# Antibody Fv design against the ACT domain of Methanocaldococcus jannaschii D-3-phosphoglycerate dehydrogenase

Target sequence: LAIIKHIDRPGTIGRVCITLGDYGINIASMQVGRKEPGGESVMLLNLDHTVPEEVIEKIKEIPNIKDVAVINL

Starting Fv, with heavy chain (HC) and light chain (LC) each numbered sequentially: VH: QVQLVQSGAEVKKPGSSVKVSCKASGGSFSKYAYSWVRQAPGQGLEWMGGILLIYGTINYAQKFQGRVTITADESTSTAYMELSSLRSEDTAVYYCARGNGDYSPGGGFGVWGQGTMVTVSS VL: QSVLTQPPSVSGAPGQRVTISCTGGNSNIWRKGFAHWYQQLPGAAPKLLIYGNKKRPSGVPDRFSGSQSGTSASLAITGLQADDEADYYCQSYDYPRRVGFFGGGTQLTVL

Modelled complex:
């Protein structure tokens, strides 16, 4: 499970998904909740694999990403 | 601090198998990836395969597919590499290496074992 | 297949700067992966110098640096010293295929 806090801007979700795909991480499901248009939003991603530390760092470099937390169950 | 300690040097005949151990100490074993890398005398480094312990996921270089078996024993914090059908060109130093970073098979190898010389002679 | 190409040898005088290149077959190898660099002194196990293209592990002097652009990654060594004489390897990982691979190595001679 990945929890990604971000600003609701065009292309941010897409860039996260492309990054995960480039590193061989399949997304099983995604939910996006936003408080207000153009404001803070949260992605909840169920992933087939845990996210390597270096890939977490890569996601944090994406514009409008505020925080990334990965929970391994 | 993490250390990887490998089993001792071995001399083998062609056609036999060798199993090299790599015991990790000083840290969590189960969140890391462990890889096996060999180096023939005077030659470069060659990645053989690795295991990502959280899922038990094992991958091999195509060259060794079918001859190499990588395993781990979490109760002893030990990774193993077994190479079968040995040939003279398998004479090399065999290293184990731990991935750099949590759950990271691709973040580089931050910790290396001392190496195990395996000599295959007829 | 991913092939990393390094020059077989480089040389430099003490105090000089040298670079070692590591070229992939296409630019996607570096866009979708990371370059890592290792020093191997004679008779020793490899030692990680640079990971994630440009990060230095604790204890590695800042005269070692890494960069990546296009199809190539580079290791730069400034203030060259006699004890830098060693073999240097680049390495990366193909995340979709889950396999690692090394360059052929570069022998650095300090003149």
């Amino acid at each position: 499970l990945a929890i990604i806090k971000h600003i609701d801007r065009p292309g941010t979700i897409g860039r996260v998904c492309i990054t995960l795909g480039d590193y061989g991480i399949n997304i099983a499901s995604m939910q996006v909740g936003r408080k207000e248009p153009g404001g803070e939003s949260v992605m909840l991603l169920n992933l087939d694999h845990t996210v390597p530390e270096e890939v977490i760092e890569k996601i944090k470099e994406i514009p409008n990403i505020k925080d990334v937390a990965v929970i391994n169950l | 601090q993490v250390q990887l300690v490998q089993s001792g040097a071995e001399v083998k005949k062609p056609g036999s198998s060798v199993k090299v151990s790599c015991k990790a100490s000083g840290g969590s074993f189960s969140k890391y990836a462990y890889s096996w890398v060999r180096q023939a005398p005077g030659q470069g480094l060659e990645w053989m395969g690795g295991i990502l312990l959280i899922y038990g996921t094992i991958n091999y270089a195509q060259k060794f597919q079918g001859r190499v078996t990588i395993t781990a024993d979490e109760s002893t914090s030990t990774a193993y590499m077994e190479l079968s059908s040995l040939r003279s060109e398998d004479t090399a130093v065999y290293y184990c290496a731990r991935g750099n970073g949590d759950y990271s098979p691709g973040g580089g190898f931050g910790v290396w074992g001392q190496g195990t010389m395996v000599t295959v002679s007829s | 297949q991913s092939v990393l190409t390094q020059p077989p040898s480089v040389s430099g005088a003490p105090g000089q700067r040298v670079t070692i290149s590591c070229t992939g077959g296409n630019s996607n190898i570096w866009r979708k992966g990371f370059a890592h660099w290792y020093q191997q002194l004679p008779g020793a196990a490899p030692k990680l110098l640079i990971y994630g293209n440009k990060k230095r592990p604790s204890g590695v002097p800042d005269r070692f640096s890494g960069s990546q652009s296009g199809t190539s990654a580079s290791l730069a060594i400034t203030g060259l010293q006699a004890d830098d004489e060693a073999d240097y390897y680049c390495q990366s990982y193909d995340y979709p295929r889950r396999v690692g691979f090394f360059g052929g190595g570069t022998q650095l001679t300090v003149l």

Every structure here, and every gain, loss or tie, is a computational prediction rather than a measurement.

## 1. HC I54Q and Y103N, LC K55A and Y95V

With HC I54Q and Y103N plus LC K55A and Y95V, the candidate came out far behind the starting design in the prediction. It could not be placed reliably on the target. Originally, HC I54 rested against target N72, HC Y103 against target T50, and LC K55 formed a salt bridge with target E57. LC Y95 lay against target Y23 and hydrogen-bonded to target E54. Alanine cannot keep that salt bridge, nor valine that hydrogen bond, but no single substitution could be blamed.

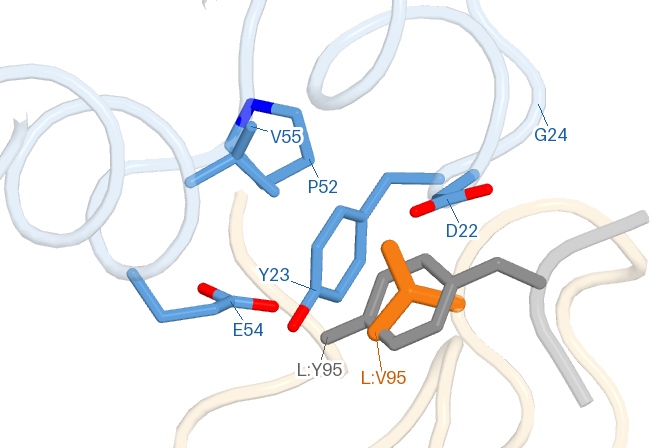
LC Y95V laid onto the earlier pose near target Y23 and E54, with the old side chain gray, the new one orange and target residues blue. Here and below, any dashes link polar atoms that lie close in one sampled model; the text follows the consensus of the predictions, so the two can differ.

## 2. HC G101R and G107N

The prediction put HC G101R with G107N, both in CDR-H3, ahead of the starting design. R101 made a salt bridge with target E53, which glycine had only grazed. N107 replaced a backbone hydrogen bond to target E54 with side-chain bonding and close contact. Nearby, HC D102 lost a hydrogen bond to target E53 but also escaped its like charge. A cation and a hydrogen-bond donor plausibly suited these acidic helix residues, and the pair became the current lead.

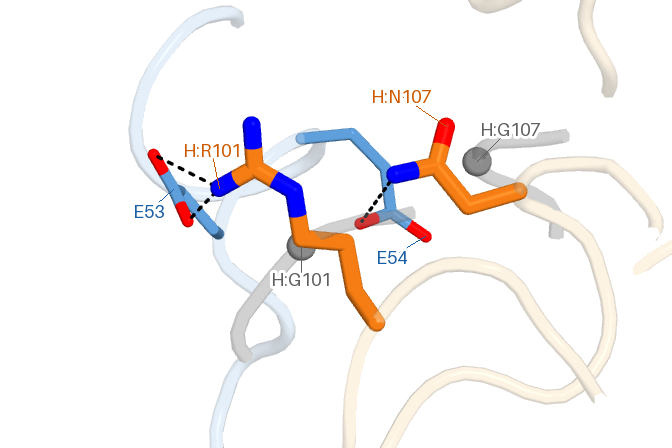
HC G101R and G107N beside target E53 and E54.

## 3. HC Y55L and N107G, LC F34Q and P96T

Combining HC Y55L and N107G with LC F34Q and P96T left the candidate far behind in the prediction. No dependable complex emerged. In the current lead, HC Y55 touched target H49 and bonded to the target T50 backbone, which a leucine side chain cannot do. HC N107 engaged target E54, LC F34 covered target Y23, E54 and K58, and LC P96 met target D22. Their separate contributions remained unknown.

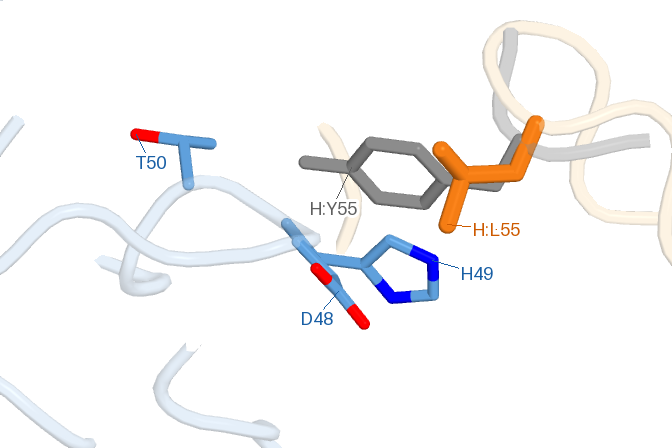
HC Y55L laid onto the earlier pose near target H49 and T50.

## 4. HC G106R and N107S, LC K32Y and R98N

HC G106R and N107S, together with LC K32Y and R98N, also fell far behind the current lead in the prediction. The binding mode was uncertain. Beforehand, HC N107 bonded to target E54 and LC K32 lay against target D22, while HC G106 and LC R98 made only glancing contact. Removing positive charge beside D22 or crowding CDR-H3 could have contributed.

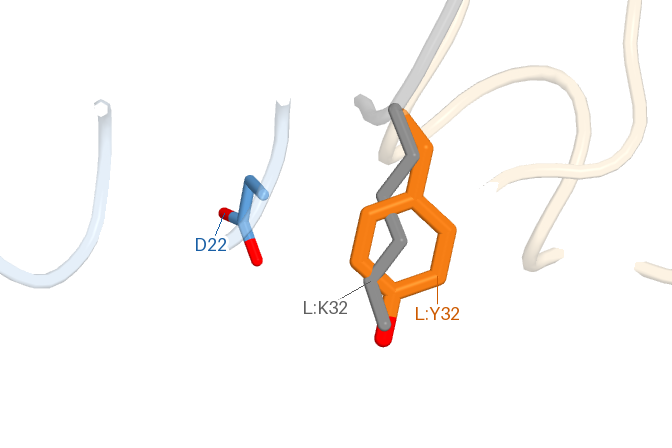
LC K32Y laid onto the earlier pose beside target D22.

## 5. HC D102E and LC F34M

HC D102E paired with LC F34M came out ahead in the prediction. Neither residue at HC 102 held a steady target contact. In CDR-L1, M34 covered the same target residues as phenylalanine (Y23, E54 and K58), so an aromatic ring appeared dispensable there. LC R31 lost a backbone hydrogen bond to target Y23. The contacts did not explain the gain, but both substitutions entered the current lead.

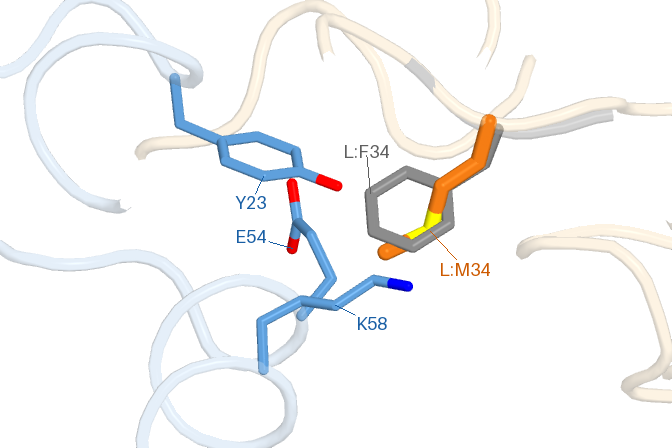
LC F34M against target Y23, E54 and K58.

## 6. LC P96H

On its own, LC P96H in CDR-L3 finished behind the current lead in the prediction. Proline had rested against target D22, whereas histidine hydrogen-bonded to the backbone of target G21. In this setting the new bond apparently did not repay the lost contact, and proline stayed.

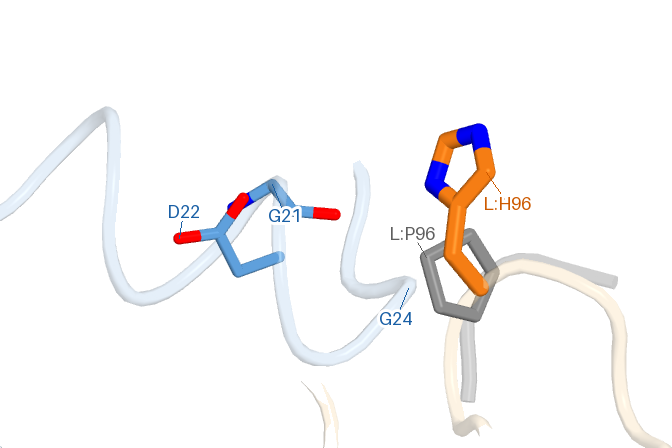
LC P96H near target G21, D22 and G24.

## 7. HC N107G and LC P96H

The prediction placed HC N107G with LC P96H behind the current lead. Glycine gave up asparagine's hydrogen bond and close fit with target E54, and histidine merely skimmed target G21 and D22. HC R101 drew against target E53, but that seemingly did not offset the two loosened contacts.

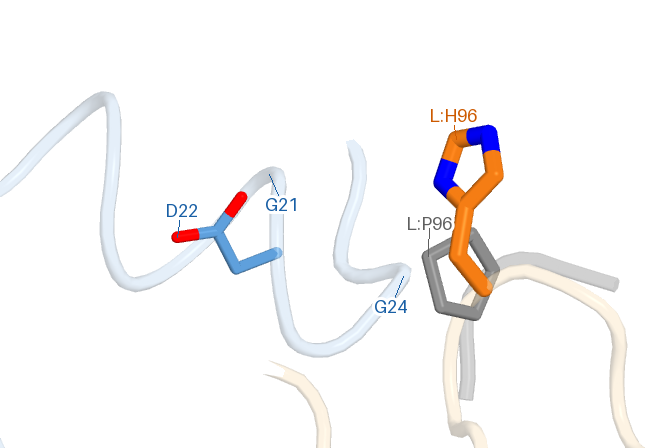
LC P96H beside target G21, D22 and G24.

## 8. HC Y55E, Y103N and N107G, LC R31N

A candidate carrying HC Y55E, Y103N and N107G with LC R31N came out ahead in the prediction. In CDR-H2, E55 kept tyrosine's bond to the target T50 backbone, added a hydrogen bond to target H49 and nestled against both. A carboxylate can accept bonds from histidine and from backbone amides, which may have suited this loop. HC N103 preserved contact with target T50, while HC I54 settled against target T50 and N72.

There were losses too: HC G107 scarcely reached target E54, and LC N31 gave up the salt bridge to target D22. Credit belonged to the combination, which became the current lead.

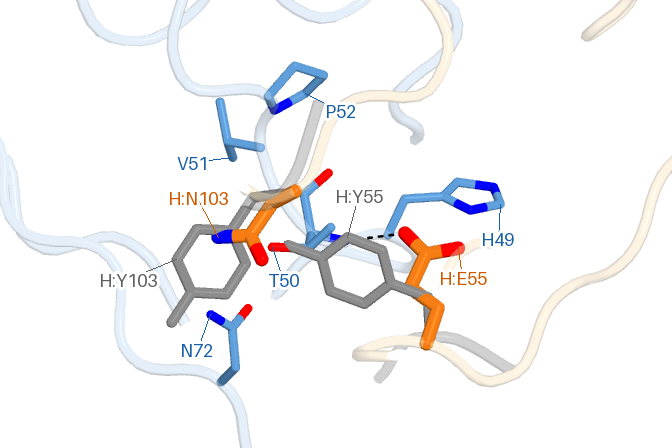
HC Y55E and Y103N near target H49, T50 and N72, with the old binder laid onto the new pose.

## 9. LC Y95R and R98L

LC Y95R with R98L ended far behind in the prediction. The model found no convincing placement. In the current lead, Y95 leaned on target Y23 and bonded to target E54, while R98 now bonded to both target H49 and the target G24 backbone. Leucine has no side-chain donors, and arginine may have been a poor stand-in for the tyrosine ring.

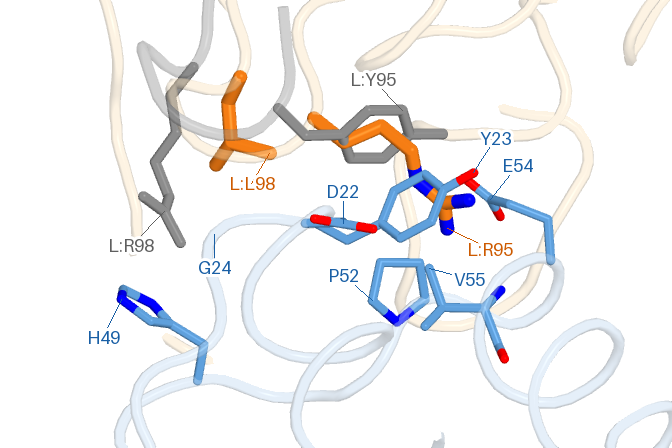
LC Y95R and R98L laid onto the earlier pose near target Y23, G24, H49 and E54.

## 10. HC L52N and E102R

HC L52N plus E102R came out behind in the prediction. Position 52 only brushed target T50 either way. E102 had by now settled against target E53, bonding through its own backbone, and arginine hardly touched that residue. HC N103 gained contacts along target V51 to E53, but HC R101 lost its salt bridge to target E53 and HC I54 slipped off target T50 and N72. The extra positive charge seemed to bring rearrangement rather than a new ion pair.

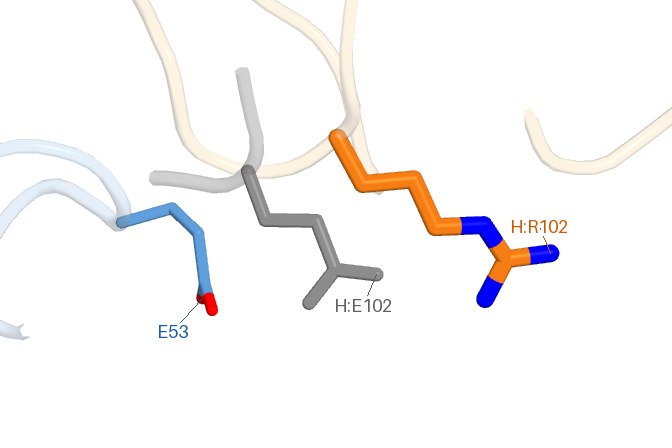
HC E102R beside target E53.

## 11. HC I54F and G106D

Together, HC I54F and G106D dropped far behind in the prediction. The complex was left unresolved. I54 had fitted against target T50 and N72, and G106 had sat at the fringe of target E54. Phenylalanine may have been too bulky, or aspartate repelled by that glutamate.

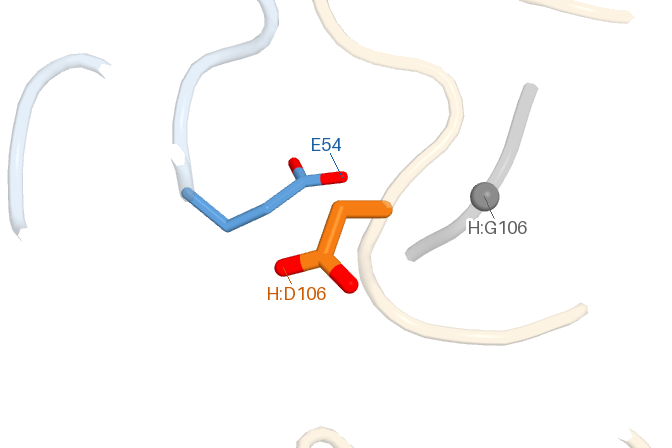
HC G106D laid onto the earlier pose near target E54.

## 12. LC R98V

LC R98V alone put the candidate far behind in the prediction. No trustworthy pose remained. Valine is short and nonpolar, unable to reproduce arginine's bonds to target H49 and the target G24 backbone. This isolated change pointed to R98 as an anchor of the current lead.

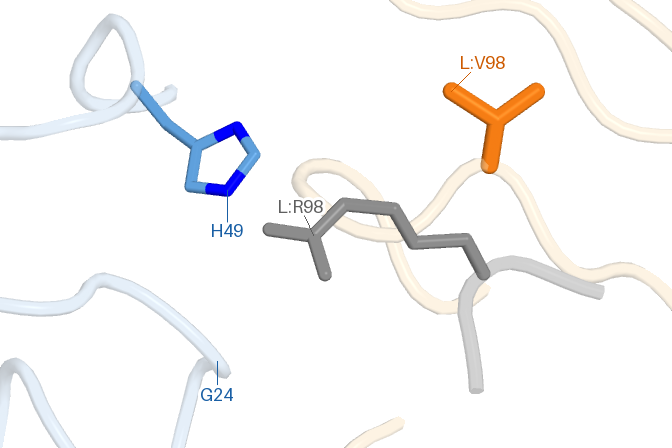
LC R98V laid onto the earlier pose near target G24 and H49.

## 13. LC R98Q

LC R98Q likewise came out far behind in the prediction. Glutamine can donate hydrogen bonds, yet it kept no stable hold on target G24 or H49. LC K32 also lost its contacts with target D22 and Y23, though HC E55 gained a bond to target T50. Polarity alone appeared insufficient without arginine's reach and guanidinium group.

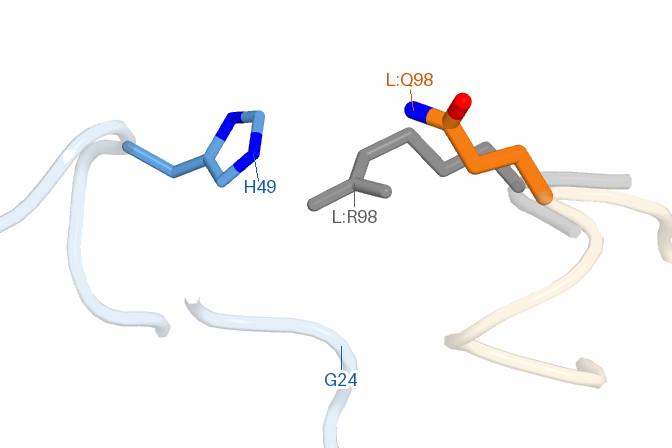
LC R98Q near target G24 and H49.

## 14. HC R101K and LC R98W

The prediction left HC R101K with LC R98W far behind the current lead. The candidate had no well-defined position on the target. HC R101 had formed salt bridges with target E53 and E57, and LC R98 had linked target G24 and H49. Given the single substitutions at LC 98, losing that arginine could have sufficed, so lysine at HC 101 could not be judged.

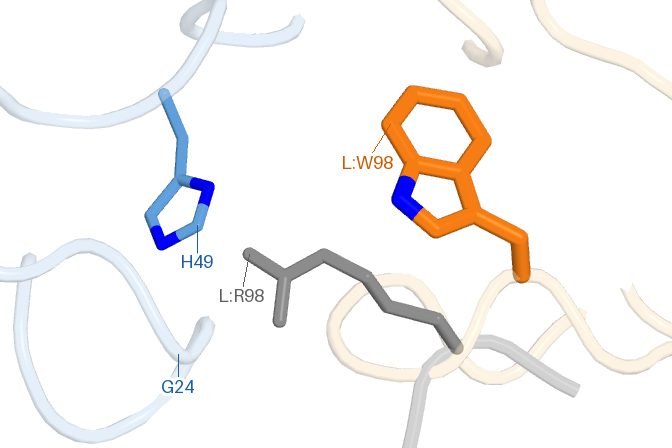
LC R98W near target G24 and H49.

## 15. LC P96H

Tried again alone, LC P96H came out ahead of the current lead in the prediction. Proline in this background only grazed target D22 and G24, and histidine hydrogen-bonded to the target D22 backbone. In candidates 6 and 7, it had replaced a closer proline contact without making this bond. Its value therefore seemed to depend on the surrounding substitutions, and it joined the current lead.

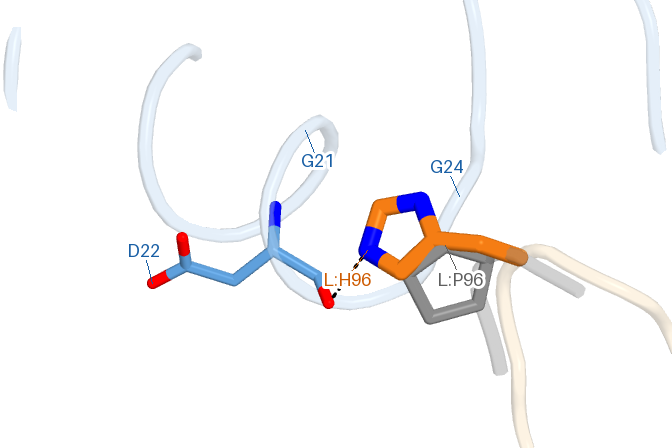
LC P96H next to target G21, D22 and G24.

## 16. HC I54K and LC R98N

HC I54K with LC R98N finished behind in the prediction. Lysine retained isoleucine's contacts with target T50 and N72, but asparagine lost arginine's grip on target G24 and H49. LC K32 gained a salt bridge to target D22, which may have softened the loss.

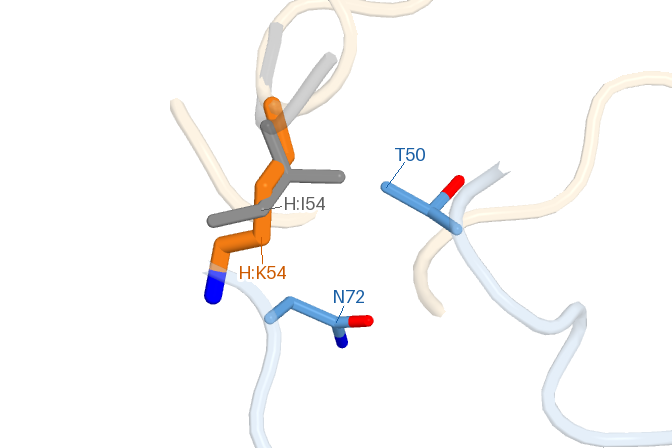
HC I54K against target T50 and N72.

## The resulting design and what the predictions favored

Candidate 15 was the best overall, far ahead of the starting design in the prediction and with a confidently modelled interface. It carried HC Y55E, G101R, D102E and Y103N, and LC R31N, F34M and P96H. HC 107 had returned to glycine.

Final sequence: VH: QVQLVQSGAEVKKPGSSVKVSCKASGGSFSKYAYSWVRQAPGQGLEWMGGILLIEGTINYAQKFQGRVTITADESTSTAYMELSSLRSEDTAVYYCARGNRENSPGGGFGVWGQGTMVTVSS VL: QSVLTQPPSVSGAPGQRVTISCTGGNSNIWNKGMAHWYQQLPGAAPKLLIYGNKKRPSGVPDRFSGSQSGTSASLAITGLQADDEADYYCQSYDYHRRVGFFGGGTQLTVL

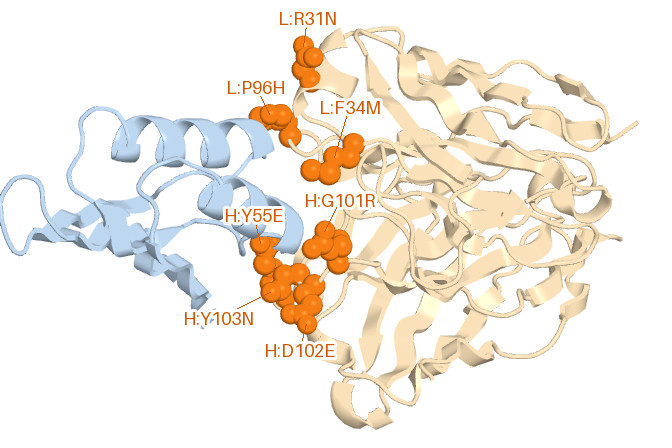
The whole final complex, with the target pale blue, the binder pale orange and side chains that differ from the start as orange spheres.

At the target's acidic helix, the predictions favored well-placed cations and donors: HC R101 for target E53 and E57, LC K55 for E57, and the hydroxyls of HC S104 and LC Y95 for E54. HC E102 held target E53 through backbone bonds. Target Y23 took hydrophobic contact from LC M34 and Y95, while LC K32 and H96 engaged target D22, the histidine helping only in the later background.

Along the target's loops, the clearest preference was arginine at LC 98, spanning target G24 and H49; every candidate replacing it fell behind. The favored design also had an acceptor at HC 55 for target H49 and the T50 backbone, an aliphatic residue at HC 54 against target T50 and N72, and asparagine at HC 103 beside T50.

Beyond losing LC R98, the predictions cautioned against replacing LC Y95, putting either charge at HC 106, or putting arginine at HC 102, although those changes were tested only in combination.